# A nanobody against a cofactor biosynthesis domain

The target's only tryptophan sits on a helix, just past a loop rich in glycine and proline. That helix, the loop and the preceding strand form the site studied here, on a dinitrogenase iron-molybdenum cofactor biosynthesis domain-containing protein from Synergistota.

Target sequence: MKKAAVALDGGVVSEHFGRTREFLFVTIEDGKETKRELLAPPGGEHVPGLFPNWVKSMGADTVVAGGMGAQAKNLFRSFGIEICTVPPMDAESAVKALLSGSLESVDKECDHGHGRTCGK

Starting nanobody: QVQLVESGGGSVQAGGSLRLSCAASGYLSNVFYMGWFRQAPGKEREGVAALFPKAGNTYYADSVKGRFTVSLDNAKNTVYLQMNSLKPEDTALYYCAAVVLRRSSGSSYTSEDYWGQGTQVTVSA

Structures and outcomes alike are computed, not measured, and reflect how a model rates each mutant's interface. Numbering runs sequentially along each chain, without an antibody scheme. Every change is made to the binder's working design, the best so far.

## Beside target Leu39 and Lys56

Problem: What does Tyr109Asp do in CDR3?

Solution: The mutant is a poorer predicted binder. Tyr109 rests on target Leu39, whereas with aspartate the model cannot place the binder reliably. A small, charged group probably covers this nonpolar spot badly.

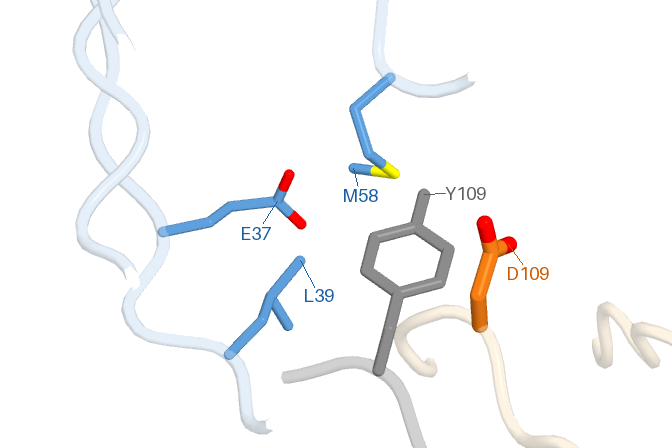
Tyr109Asp near target Glu37, Leu39 and Met58, with the old side chain gray, the new one orange and target residues blue. In every panel, a dashed line is a polar contact in that particular model; the description keeps to bonds found in a majority of the models.

Problem: How does Ala55Glu fare in CDR2?

Solution: It scores about level and is not kept. Ala55 touches target Lys56 and hydrogen-bonds to it through the backbone; glutamate forms a salt bridge instead. Exposed charge pairs often gain little, since water competes for both partners.

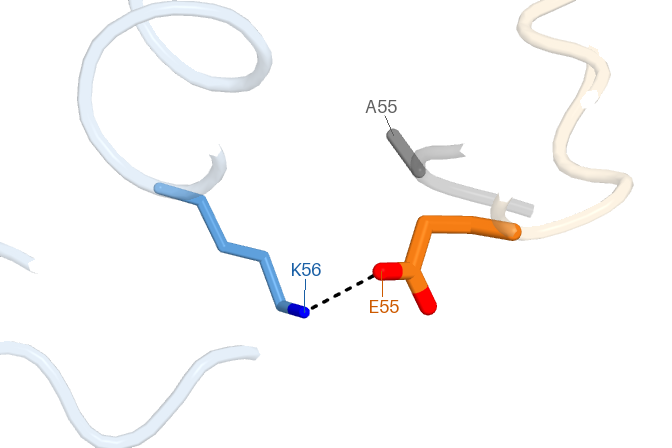
Ala55Glu beside target Lys56, with the old binder overlaid on the new pose.

## Around the target's Val47 loop

Problem: What follows from Tyr33Arg, Phe52Val and Ser107Thr together?

Solution: The calculation disfavors them. Binder Tyr33 and Phe52 both lie against target Val47, Phe52 also meets target Asn53, and Ser107 grazes the target strand. The mutant has no dependable pose. Losing two rings may matter, but the changes cannot be separated.

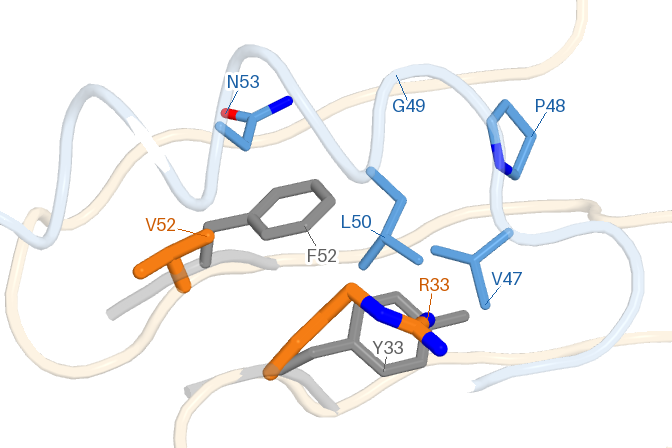
Tyr33Arg and Phe52Val, overlaid on the earlier pose, near target Val47, Leu50 and Asn53.

Problem: And Phe52Val with Arg103Asn and Ser107His?

Solution: This mutant scores below the working design, and its placement is uncertain. Besides shrinking Phe52, it removes Arg103, which pairs with target Glu37 while sitting near the like-charged target Lys35. Any of the three changes could be responsible.

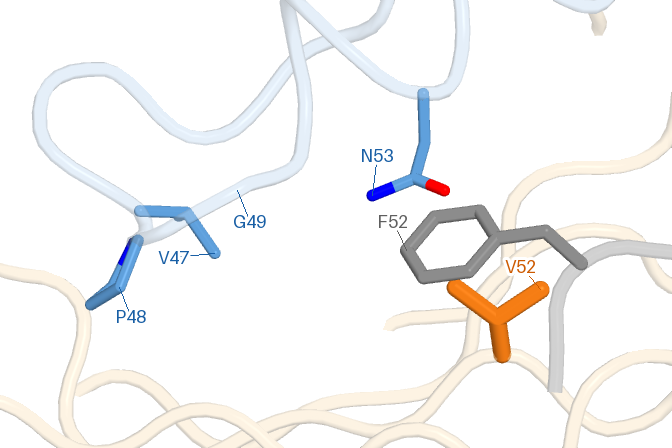
Phe52Val near target Val47, Pro48, Gly49 and Asn53.

Problem: What does adding one hydroxyl, Phe52Tyr, do?

Solution: It is predicted to destabilize the complex. The ring survives, yet no reliable pose emerges. The space by target Val47 and Asn53 may lack room, or a hydrogen-bond partner, for the hydroxyl.

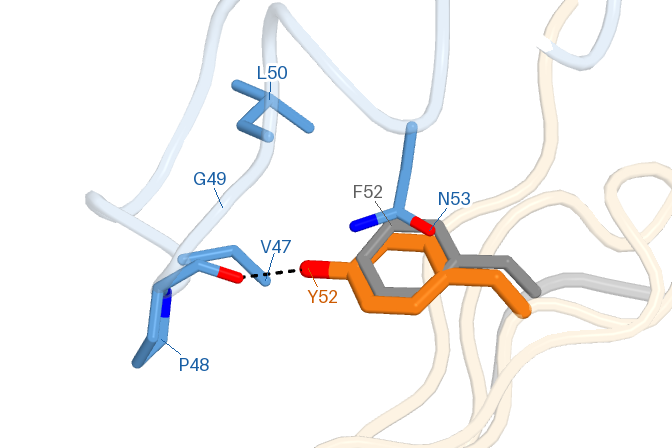
Phe52Tyr beside target residues Val47 to Leu50 and Asn53.

Problem: How do Tyr33Ile, Leu101Asn and Asp113Glu perform?

Solution: They give a poorer predicted binder, with no trustworthy arrangement. Tyr33 covers target Val47, Leu101 brushes target Trp54, and Asp113 hydrogen-bonds to the backbone of target Gly44. Shape, polarity and reach all change, so the cause stays open.

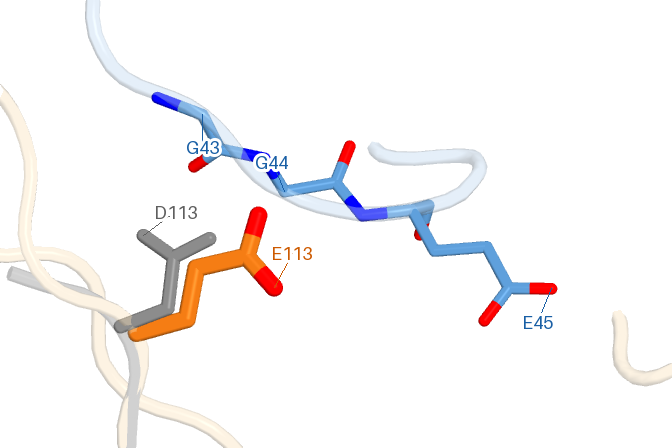
Asp113Glu, overlaid on the earlier pose, near target Gly43, Gly44 and Glu45.

Problem: What about Tyr33His, Phe52Val and Ser107Asp?

Solution: The set is disfavored by the calculation, and the pose is unresolved. Both side chains on target Val47 shrink, and an acid arrives near target Glu37. Phe52Val is a recurring suspect but is never tested alone.

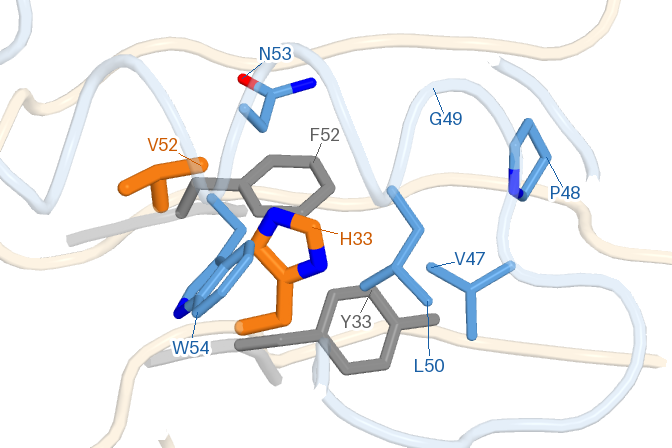
Tyr33His and Phe52Val, overlaid on the earlier pose, near target Val47, Leu50 and Trp54.

Problem: How does Phe52Asp fare alone?

Solution: It scores below the working design, without a settled pose. Replacing the ring on target Val47 and Asn53 with a carboxylate probably sacrifices nonpolar contact and puts a charge where it is poorly hydrated.

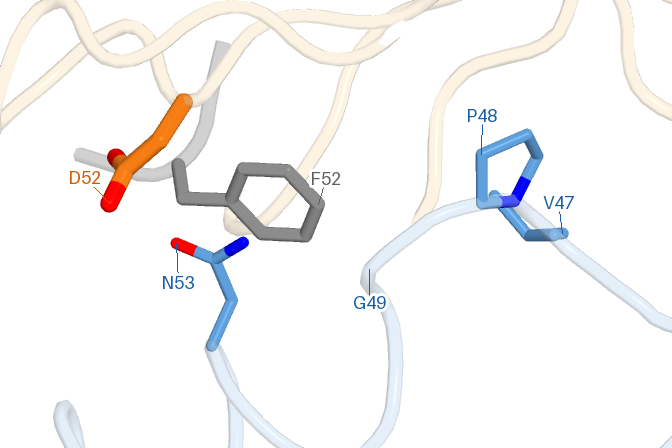
Phe52Asp near target Val47, Pro48, Gly49 and Asn53.

## CDR3 along the target's strand and loop

Problem: What does Val99Lys do?

Solution: The mutant is a far better predicted binder and becomes the working design. Valine makes no lasting target contact, while lysine reaches target Pro42 and hydrogen-bonds to the backbone of target Gly43, replacing a bond from binder Ser111. Its long chain and amine plausibly suit a loop with exposed carbonyls.

Binder Tyr33, Ala50 and Phe52 also gain contacts, and binder Asn57 loosens from target Phe79. The same shifts accompany the neutral Ala55Glu, so lysine's own contacts are the likelier explanation.

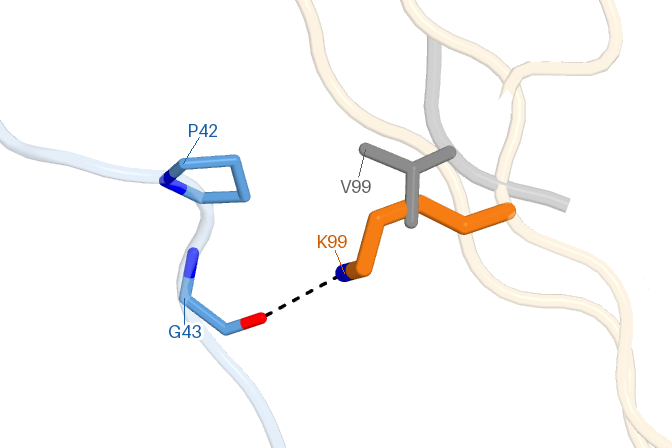
Val99Lys beside target Pro42 and Gly43.

Problem: With target Glu37 nearby, what does Ser107Arg do?

Solution: It scores far below the working design. Serine now sits against target Glu37, but arginine forms no salt bridge and only skims target Leu39. Binder Lys99 loses target Pro42, though Asn57 regains target Phe79. The bulk may displace CDR3.

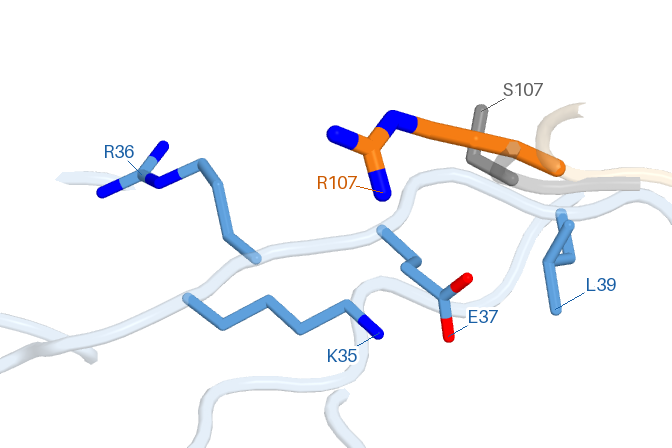
Ser107Arg near target Lys35, Arg36, Glu37 and Leu39.

Problem: What happens with Tyr109Phe?

Solution: The calculation disfavors it. In this design Tyr109 hydrogen-bonds to the backbone of target Ala40 and leans on target Pro42 and Trp54. Phenylalanine keeps Trp54 and meets target Leu39 and Met58, but loses Pro42 and the bond. Together with Tyr109Asp, this suggests that both ring and hydroxyl count.

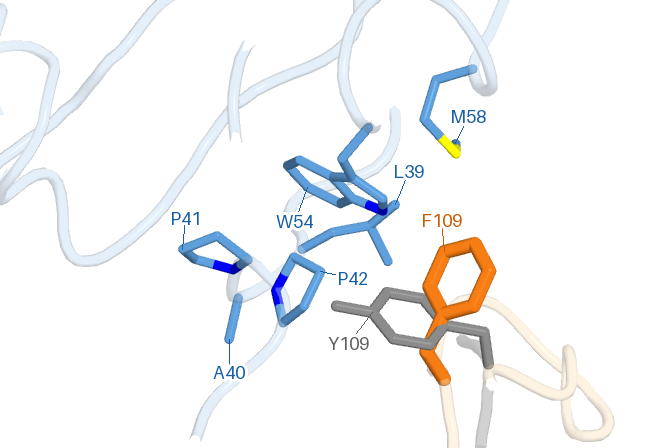
Tyr109Phe among target Leu39, Ala40, Pro42, Trp54 and Met58.

## CDR2 by the target's helices, and the flanks of CDR3

Problem: How do Asn57Asp, Ser104Gly and Gly106Ser fare together?

Solution: They are predicted to stabilize the complex, and all are carried forward. Binder position 57 still brushes target Phe79 and now grazes target Lys56, perhaps an electrostatic benefit. Neither Gly104 nor Ser106 holds a steady target contact. The contacts explain little, and no single change can take credit.

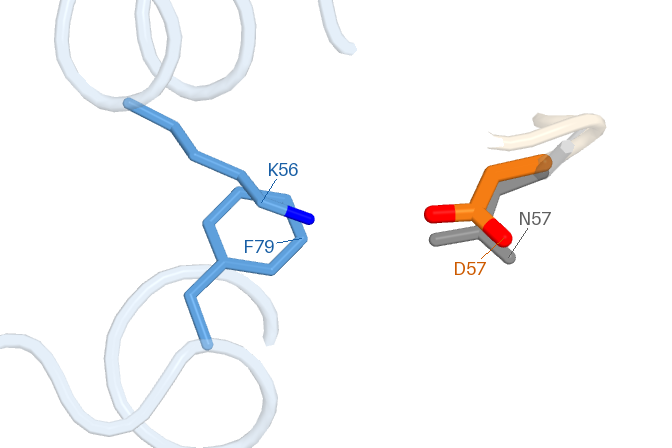
Asn57Asp near target Lys56 and Phe79.

Problem: What comes of Tyr59Asp with Asp113Pro?

Solution: The pair scores above the working design and replaces it. Like tyrosine, Asp59 touches target Pro48 and Leu75, but it adds target Gly49 and hydrogen-bonds to target Asn53, as binder Asp57 now does too. Position 113 stays marginal, shifting toward target Glu45. Binder Arg45 loses its salt bridge and Lys99 its loop contacts, so the gain may conceal a cost.

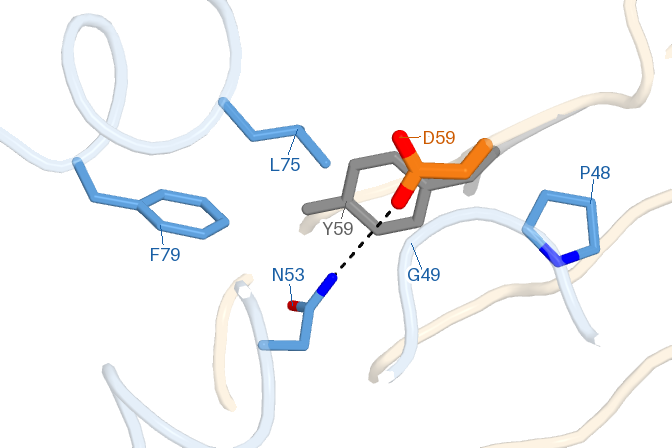
Tyr59Asp among target Pro48, Gly49, Asn53, Leu75 and Phe79.

Problem: What do Phe52Leu, Asp59Ala and Ser111Leu do?

Solution: They make a much poorer predicted binder that the model cannot place with confidence. Phe52 now lies on target Gly49, Leu50 and Asn53, while Ser111 has no steady partner. Losing the ring or Asp59's hydrogen bond could each contribute.

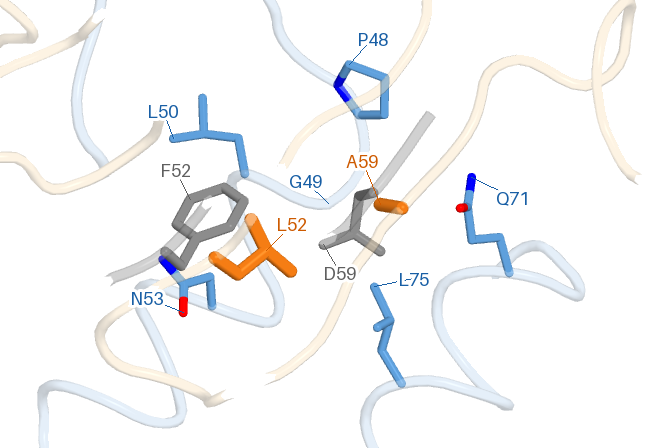
Asp59Ala and Phe52Leu near target Pro48, Leu50, Asn53 and Leu75.

Problem: And Asp57Thr, Leu101Ile and Ser105Gly?

Solution: The calculation strongly disfavors this mutant. Threonine keeps the hydrogen bond to target Asn53 and contact with target Phe79, though it packs less against Asn53. Position 101 loses a faint touch on target Ser57, and 105 has no steady contact either way. These small differences do not explain so large a drop.

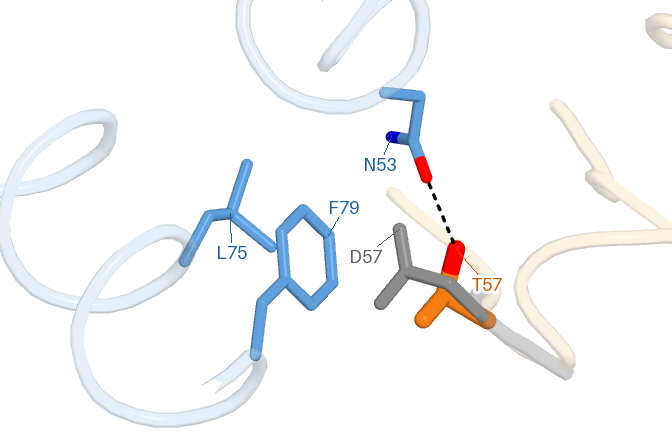
Asp57Thr near target Asn53, Leu75 and Phe79.

Problem: How does Phe52Leu fare alongside Pro113Asn?

Solution: It scores far below the working design, with no credible pose. Pro113 only brushes target Glu45, so suspicion falls on losing the flat ring against target Gly49, Leu50 and Asn53, although leucine is not tested alone.

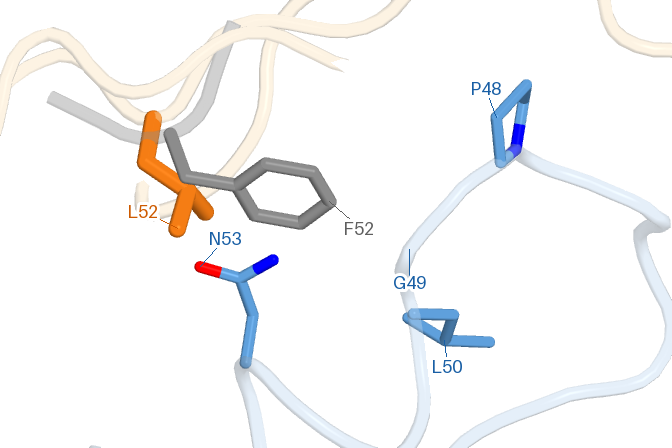
Phe52Leu, overlaid on the earlier pose, near target Pro48, Gly49, Leu50 and Asn53.

Problem: What does the reversion Pro113Asp do?

Solution: It is favored by the calculation and is kept. Aspartate only grazes target Gly44, but binder Arg45 recovers its salt bridge to target Glu45, and Lys99 regains target Pro42 and Gly43. Proline probably constrained CDR3 awkwardly. Since position 113 is back where it began, the earlier paired gain can be credited to Tyr59Asp.

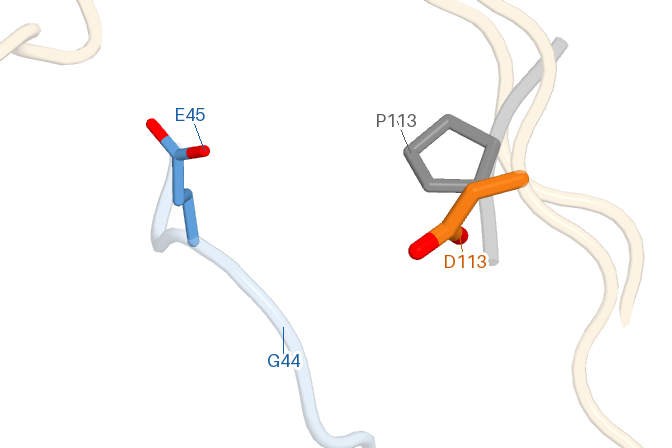
Pro113Asp near target Gly44 and Glu45.

## The whole interface

This last mutant is the best overall: a far better predicted binder than the start, with a confidently modelled interface. It carries Asn57Asp, Tyr59Asp, Val99Lys, Ser104Gly and Gly106Ser.

Final nanobody: QVQLVESGGGSVQAGGSLRLSCAASGYLSNVFYMGWFRQAPGKEREGVAALFPKAGDTDYADSVKGRFTVSLDNAKNTVYLQMNSLKPEDTALYYCAAKVLRRGSSSSYTSEDYWGQGTQVTVSA

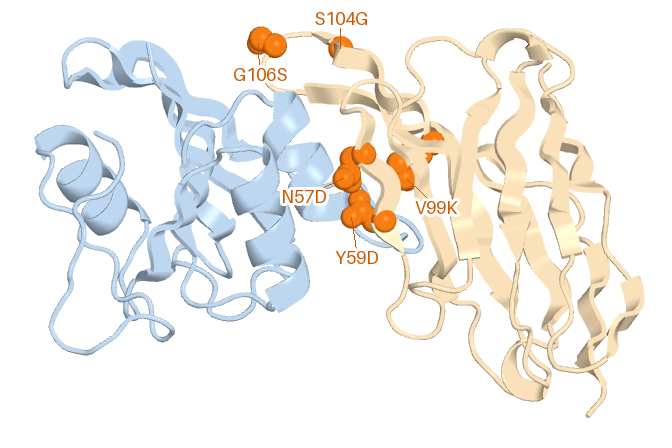
The final complex, with the target pale blue, the binder pale orange and side chains that differ from the start as orange spheres.

The predictions favor a nonpolar center: binder Phe32, Tyr33, Phe37 and Phe52 cover target Val47, Leu50 and neighboring residues, including Trp54. Phenylalanine is preferred at 52, where every mutant carrying a substitute scores lower.

Around that center, they favor well-placed polar groups. Lysine at 99 and tyrosine at 109 bond to the target loop's backbone. Aspartate at 59 bonds to target Asn53, as does aspartate at 57, whose own contribution is not isolated. Binder Arg45 and Arg103 pair with target Glu45 and Glu37.

The calculations argue against arginine at 107, proline at 113, and giving up the ring or hydroxyl at 109. An added salt bridge to target Lys56 from position 55 brings no predicted gain.